# Side chains at the interface of a minibinder and Mini-ribonuclease 3

The starting design is a helical minibinder of 86 residues, set against helices and loops of its target, Mini-ribonuclease 3 from Cyanophyceae. All structures and outcomes here are computed, and none has been confirmed by experiment.

Target sequence: MPLEGLLCPTQGLAQYSEQQLRSLSPLALAYIGDAVFELFVRSRLLWPPQQVRTFHRQVVSHVRAEQQAQYLECLQPYLSAAEKDILRRARNAASGRKVRASLRDYRQATALEALLGYLYLTDAQRLIEILSYLPITPEVIPAEATQP

Starting design: SEELRRLLYELARKVERRFGVRDPRDKEALETALFNIADGLAVGTSLWILASLMSFRDAAEVFDLVVEAAKEGDYRRAREYIRSPN

Backbone model:
Amino acid sequence: MPLEGLLCPTQGLAQYSEQQLRSLSPLALAYIGDAVFELFVRSRLLWPPQQVRTFHRQVVSHVRAEQQAQYLECLQPYLSAAEKDILRRARNAASGRKVRASLRDYRQATALEALLGYLYLTDAQRLIEILSYLPITPEVIPAEATQP
Amino acid sequence: SEELRRLLYELARKVERRFGVRDPRDKEALETALFNIADGLAVGTSLWILASLMSFRDAAEVFDLVVEAAKEGDYRRAREYIRSPN
């Protein structure tokens, strides 16, 4: 409901041809997708209300690059060939340098963001479906928060 | 770490000199981007900010230097970059 209310399902599709979409850089798509994912996580975790520090820490735990890389792994079985192609292009758009192991999570995070940015612009229902597969739920508040 | 913090400030100052970043708002955005990259936060936005201040290729190089320092504790390439001619 909140995501649907924020996203107009027809605007992105009506504004871009397939050729225009392919001309958008993976960096631009990731720029959009970063915001999309952040909004989704914040919206998902907003209820129940929590202290500012707790809410912020929970959001950070889901949006950091290492976690995004794991989320992308979770999504692989659900992705179409076209969606996997977007991931490949996003990973290939990184530096021309040799890929170090330390960069793998960051490249995966960028690829996830590019996919989400693409779906935001092209298929709001698919975006919602993809996001629904992610295990993003509020953490149980530690006992210290309930102690007398 | 304190060592990483100092490195990131030095890297920011080097980037500012190399690419002519003069606007205080751009300097602040650059610093924020470097620290966010180090923390693995806002990766797409941070890379976009770097690319807006320089070329995509140069942004990718700086990005990699920060990740190597933050994730591997490998400061060598970042220090070489900082010491290099502008």

The binder's G40, in a loop, and G44 and T45, in helix 3, hydrogen bond to the target through their backbones, while its L47 and W48 cover target L27. Helix 4 lays F63 and V67 against target Y106. Nearby, the binder's acidic E68, E72 and D74 gather around R100, in a positively charged target loop.

## 1. V to P at position 43

Predicted binding is weaker with proline at this helix 3 position. Valine rests against target Y106, whereas proline lies against target E113. That exchange alone does not explain the loss. The starting sequence remains the working design.

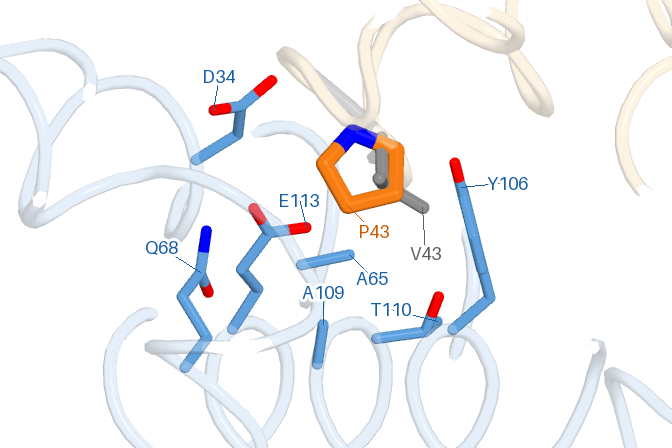
V to P at position 43, with the old side chain gray, the new one orange and target residues, including Y106 and E113, blue. These views use one predicted model apiece and draw its polar contacts as dashes; the text counts only contacts that most of the models share.

## 2. L to V at position 47

With valine here, predicted affinity falls. Leucine extends from helix 3 to target L27, a hydrophobic partner that the shorter valine may struggle to reach. The variant cannot be placed reliably on the target, so this is only an inference. Leucine stays.

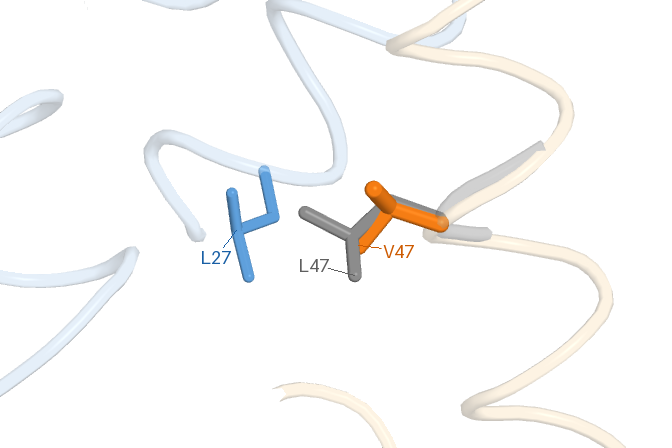
L to V at position 47, beside target L27.

## 3. D to E at position 64

Lengthening this helix 4 acid leaves predicted binding about the same. Both residues touch target L103. Glutamate adds a salt bridge to target R97, and binder F63 also meets target L103, but the extra contacts bring no clear benefit. Aspartate is retained.

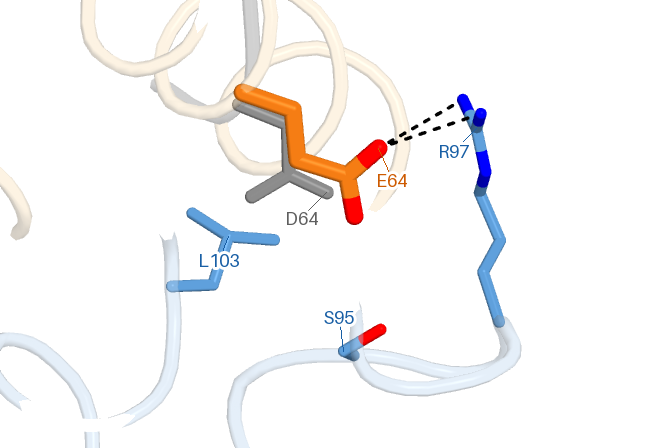
D to E at position 64, near target S95, R97 and L103.

## 4. V to Y at position 67

The tyrosine variant is predicted to bind far worse and is dropped. Valine, on helix 4, nestles against target S102, L103 and Y106. No dependable arrangement emerges with tyrosine, plausibly because its ring is too large for that space.

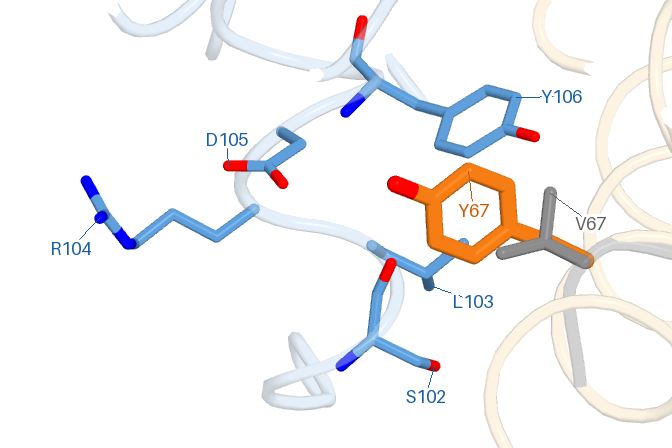
V to Y at position 67, overlaid on the earlier design's pose near target S102, L103 and Y106.

## 5. G to N at position 44

Asparagine sharply decreases predicted affinity, so glycine stays. In helix 3, the glycine backbone hydrogen bonds to target E113, an approach that may leave no room for a side chain. The variant's placement is too uncertain to show what replaces that bond.

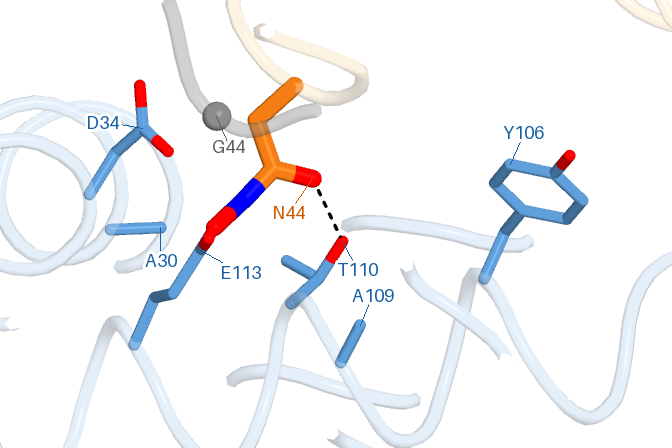
G to N at position 44, near target D34, T110 and E113.

## 6. F to E at position 56

Glutamate comes out ahead in the prediction and enters the working design. Phenylalanine, on helix 4, lies against target L27 and A93. Glutamate keeps the L27 contact and hydrogen bonds to target S25, while the backbone of binder G44 gains a bond to target D34. The site seems to suit a short carbon chain with a polar tip that can engage the serine hydroxyl.

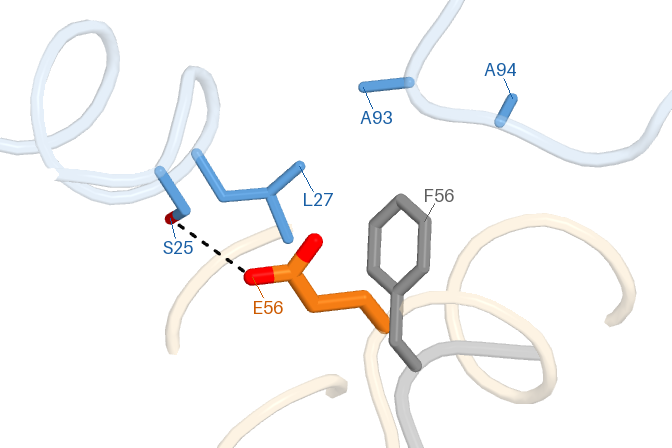
F to E at position 56, near target S25, L27 and A93.

## 7. D to Q at position 74

Predicted binding is much weaker with glutamine in this binder loop. Aspartate forms a salt bridge with target R100, which a neutral amide cannot do. Lost charge pairing is a likely cause, although the variant has no trustworthy structure to inspect. Aspartate remains.

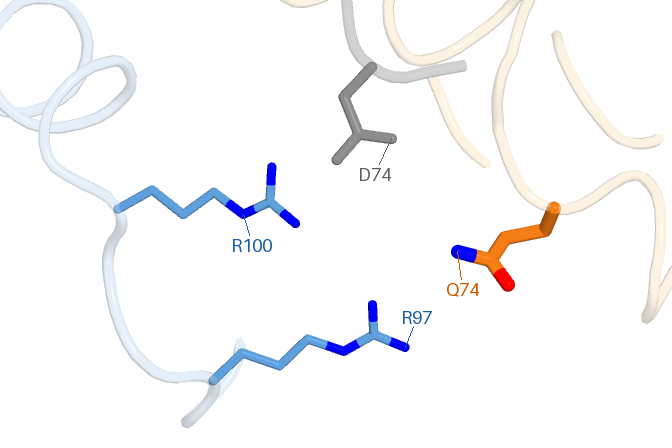
D to Q at position 74, overlaid on the earlier design's pose near target R97 and R100.

## 8. G to R at position 44

Arginine comes out far behind in the prediction and is not kept. It touches target D34 and forms a salt bridge with target E113, but glycine's backbone bonds to both disappear. The binder also loses backbone bonds from G40 to target A65 and from T45 to target D34, and its L41 leaves target R64. As with asparagine, added bulk probably obstructs a close fit, and a complementary charge does not make up for it.

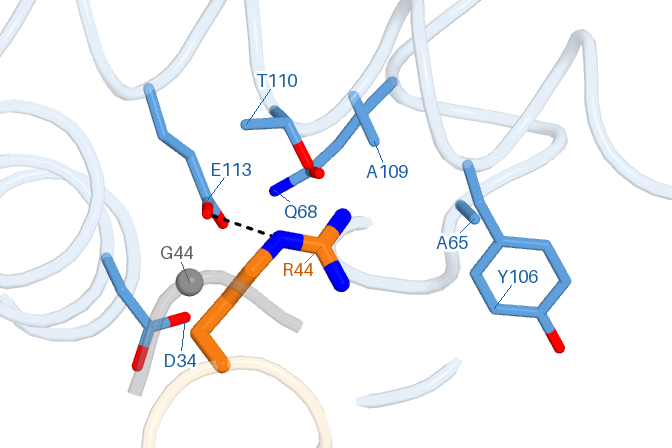
G to R at position 44, near target D34, A65 and E113.

## 9. V to P at position 43

On the current working design, proline makes predicted affinity rise, and it is carried forward. It trades valine's contact with target Y106 for target T110 and E113, while binder L41 loses touch with target R64. The same change fared worse in variant 1, which had F56 in the binder and lacked the contact with target T110. Perhaps binder E56 alters the seating enough for the proline ring to fit: a change's value can depend on the rest of the sequence.

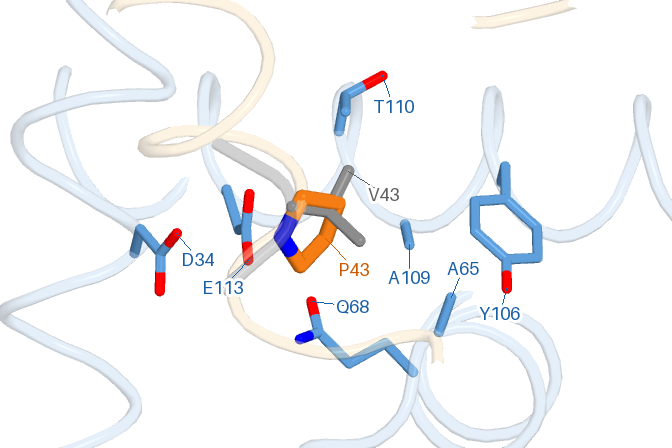
V to P at position 43, near target Y106, T110 and E113.

## 10. E to I at position 68

The isoleucine variant is predicted to bind better and becomes the working design. By this stage, the helix 4 glutamate only grazes target R100 and L103. Isoleucine settles against both, probably because it suits leucine and the carbon stem of arginine. The gain comes even though binder R77 now lies near the like-charged target R100.

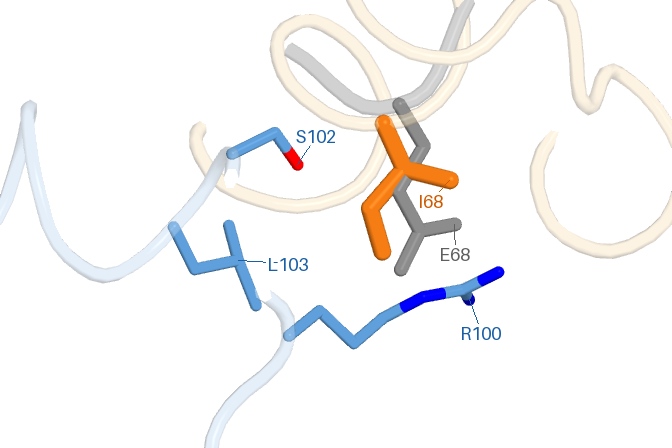
E to I at position 68, near target R100, S102 and L103.

## 11. W to F at position 48

Predicted affinity holds roughly level with phenylalanine, and tryptophan stays. From helix 3, tryptophan spans target L27, A28 and Y31. The smaller ring keeps the latter two, which may be enough. Binder E56 also regains its bond to target S25, which comes and goes between structures.

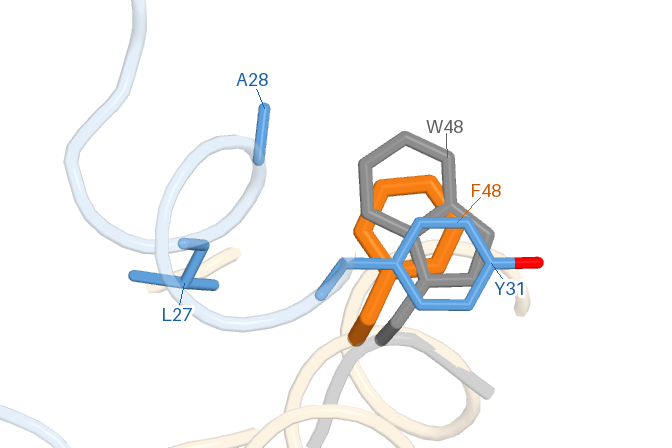
W to F at position 48, beside target L27, A28 and Y31.

## 12. K to E at position 71

Reversing this helix 4 charge makes predicted binding weaker. Lysine pairs with target E66 and leans on target Y106. Glutamate still touches that tyrosine and hydrogen bonds to it, but binder G40 loses its own bond there. The salt bridge also gives way to two neighbouring acids, whose repulsion probably contributes. Lysine is retained.

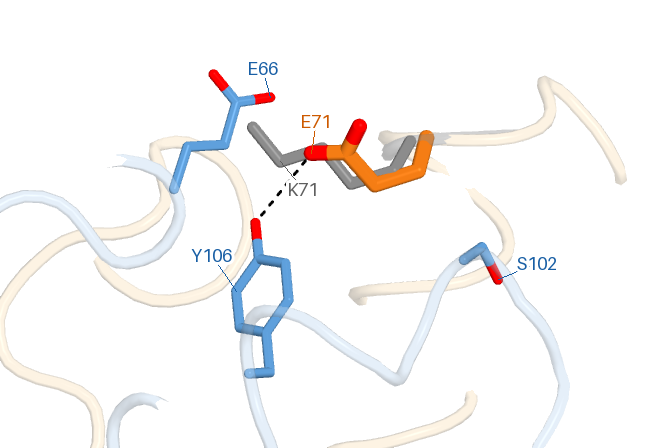
K to E at position 71, near target E66 and Y106.

## 13. G to L at position 40

Predicted affinity falls steeply with leucine in this loop, so glycine remains. The backbone bonds to target A65 and Y106 survive, and leucine adds packing against target E66 and Y106. However, binder P43 parts from target T110, binder G44 loses its bond to target D34, and binder K71 comes off target Y106. The new side chain appears to make room by displacing its neighbours.

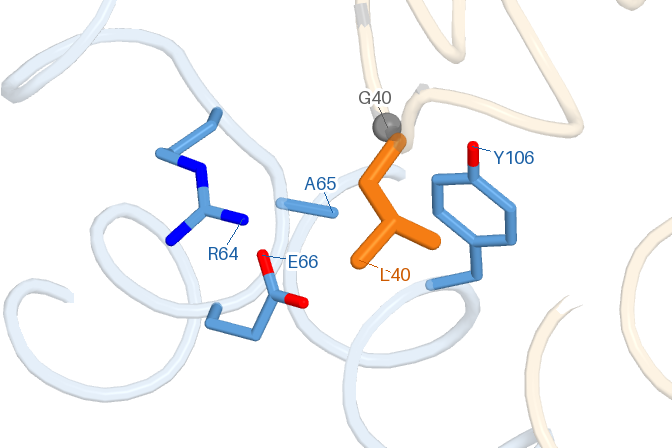
G to L at position 40, near target A65, E66 and Y106.

## 14. P to G at position 43

With glycine, the design is predicted to bind worse. Proline sits against target T110 and E113, while glycine merely brushes E113. Binder D39 and E56 gain hydrogen bonds to target R64 and S25, but binder G40 and G44 lose theirs to target Y106 and D34. Proline, which stays, may supply both packing and useful stiffness.

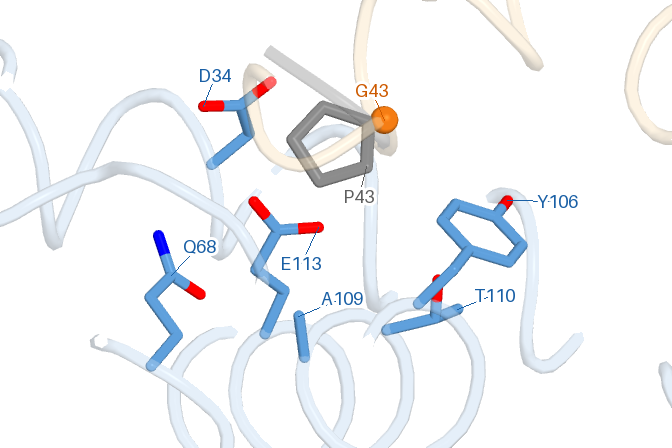
P to G at position 43, near target Y106, T110 and E113.

## 15. E to D at position 72

Shortening this helix 4 acid makes little difference to predicted binding. Aspartate gives up packing against target S102 but preserves the hydrogen bond to it and the salt bridge to target R100. The carboxylate seems to matter more than the chain length. The working design keeps glutamate.

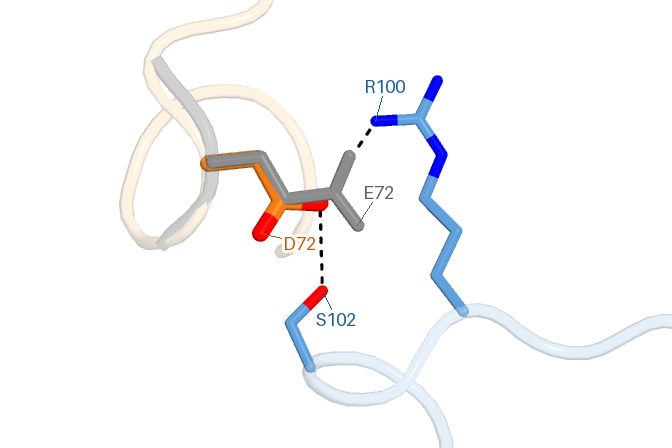
E to D at position 72, beside target R100 and S102.

## 16. R to D at position 77

Predicted affinity increases with aspartate at this helix 5 position, and the change is adopted. Arginine holds a positive charge near target R100, whereas aspartate forms salt bridges with target K98 and R100. Turning repulsion into attraction is the likely benefit, though other contacts shift too. Binder L47, E56 and A60 pick up target A94, S25 and S95, respectively, while binder I37, P43 and G44 lose contacts with target Y106, T110 and D34.

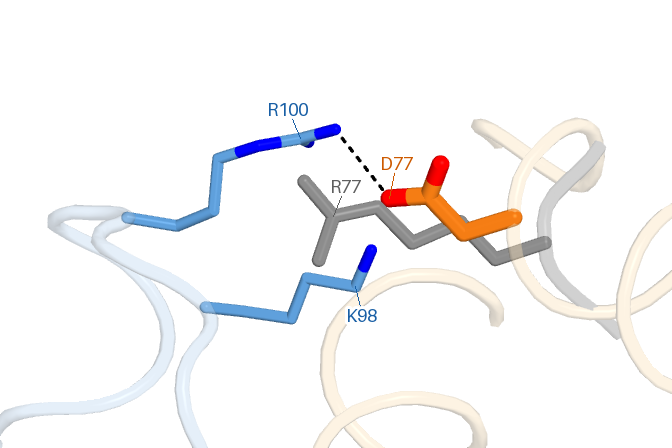
R to D at position 77, beside target K98 and R100.

## 17. W to F at position 48

Phenylalanine again leaves predicted binding essentially unchanged. As in variant 11, it loses target L27 but still covers target A28 and Y31, suggesting that either aromatic side chain serves. Tryptophan is kept.

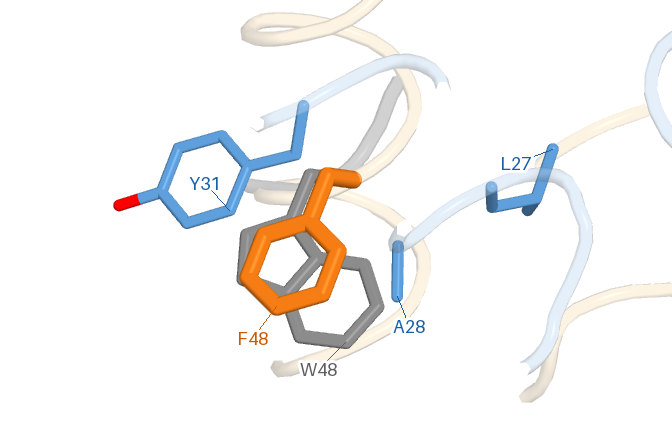
W to F at position 48, with target L27, A28 and Y31.

## The resulting design

Variant 16 is the best overall, with much stronger predicted binding than the start and a confidently modelled interface. It carries V to P at position 43, F to E at position 56, E to I at position 68 and R to D at position 77.

Final sequence: SEELRRLLYELARKVERRFGVRDPRDKEALETALFNIADGLAPGTSLWILASLMSERDAAEVFDLVVIAAKEGDYRDAREYIRSPN

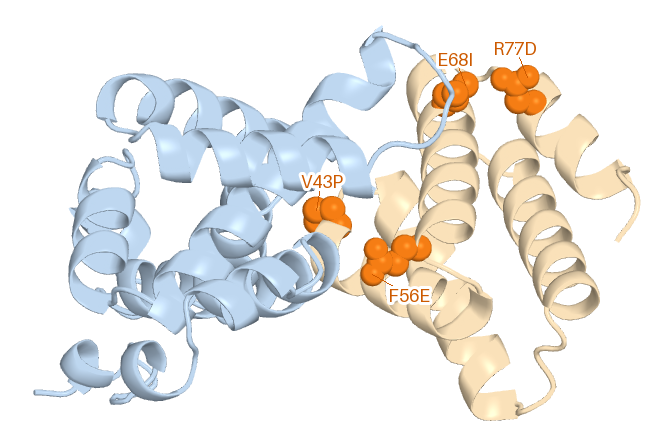
The whole final complex, with the target pale blue, the binder pale orange and side chains that differ from the start as orange spheres.

## What this target wants from a binder

The predictions favor a close backbone approach to target D34, A65, Y106 and E113, with glycine at binder positions 40 and 44. Proline is preferred between them at 43, though only in the designs that carry glutamate at 56, beside target S25.

They also favor fitted nonpolar side chains on two patches. Leucine at binder position 47 and an aromatic ring at 48 cover the surface around target L27 and Y31, while compact valine at 67 and isoleucine at 68 meet target L103. Charges should be complementary, with acids at binder positions 72, 74 and 77 facing the target's K98 and R100 loop, and lysine at 71 facing target E66. Either acid serves at 64 and 72.

The changes to avoid, by these predictions, are adding bulk at binder positions 40, 44 or 67, trimming 43 to glycine or 47 to valine, neutralizing 74, and placing like charges opposite target E66 or the basic loop.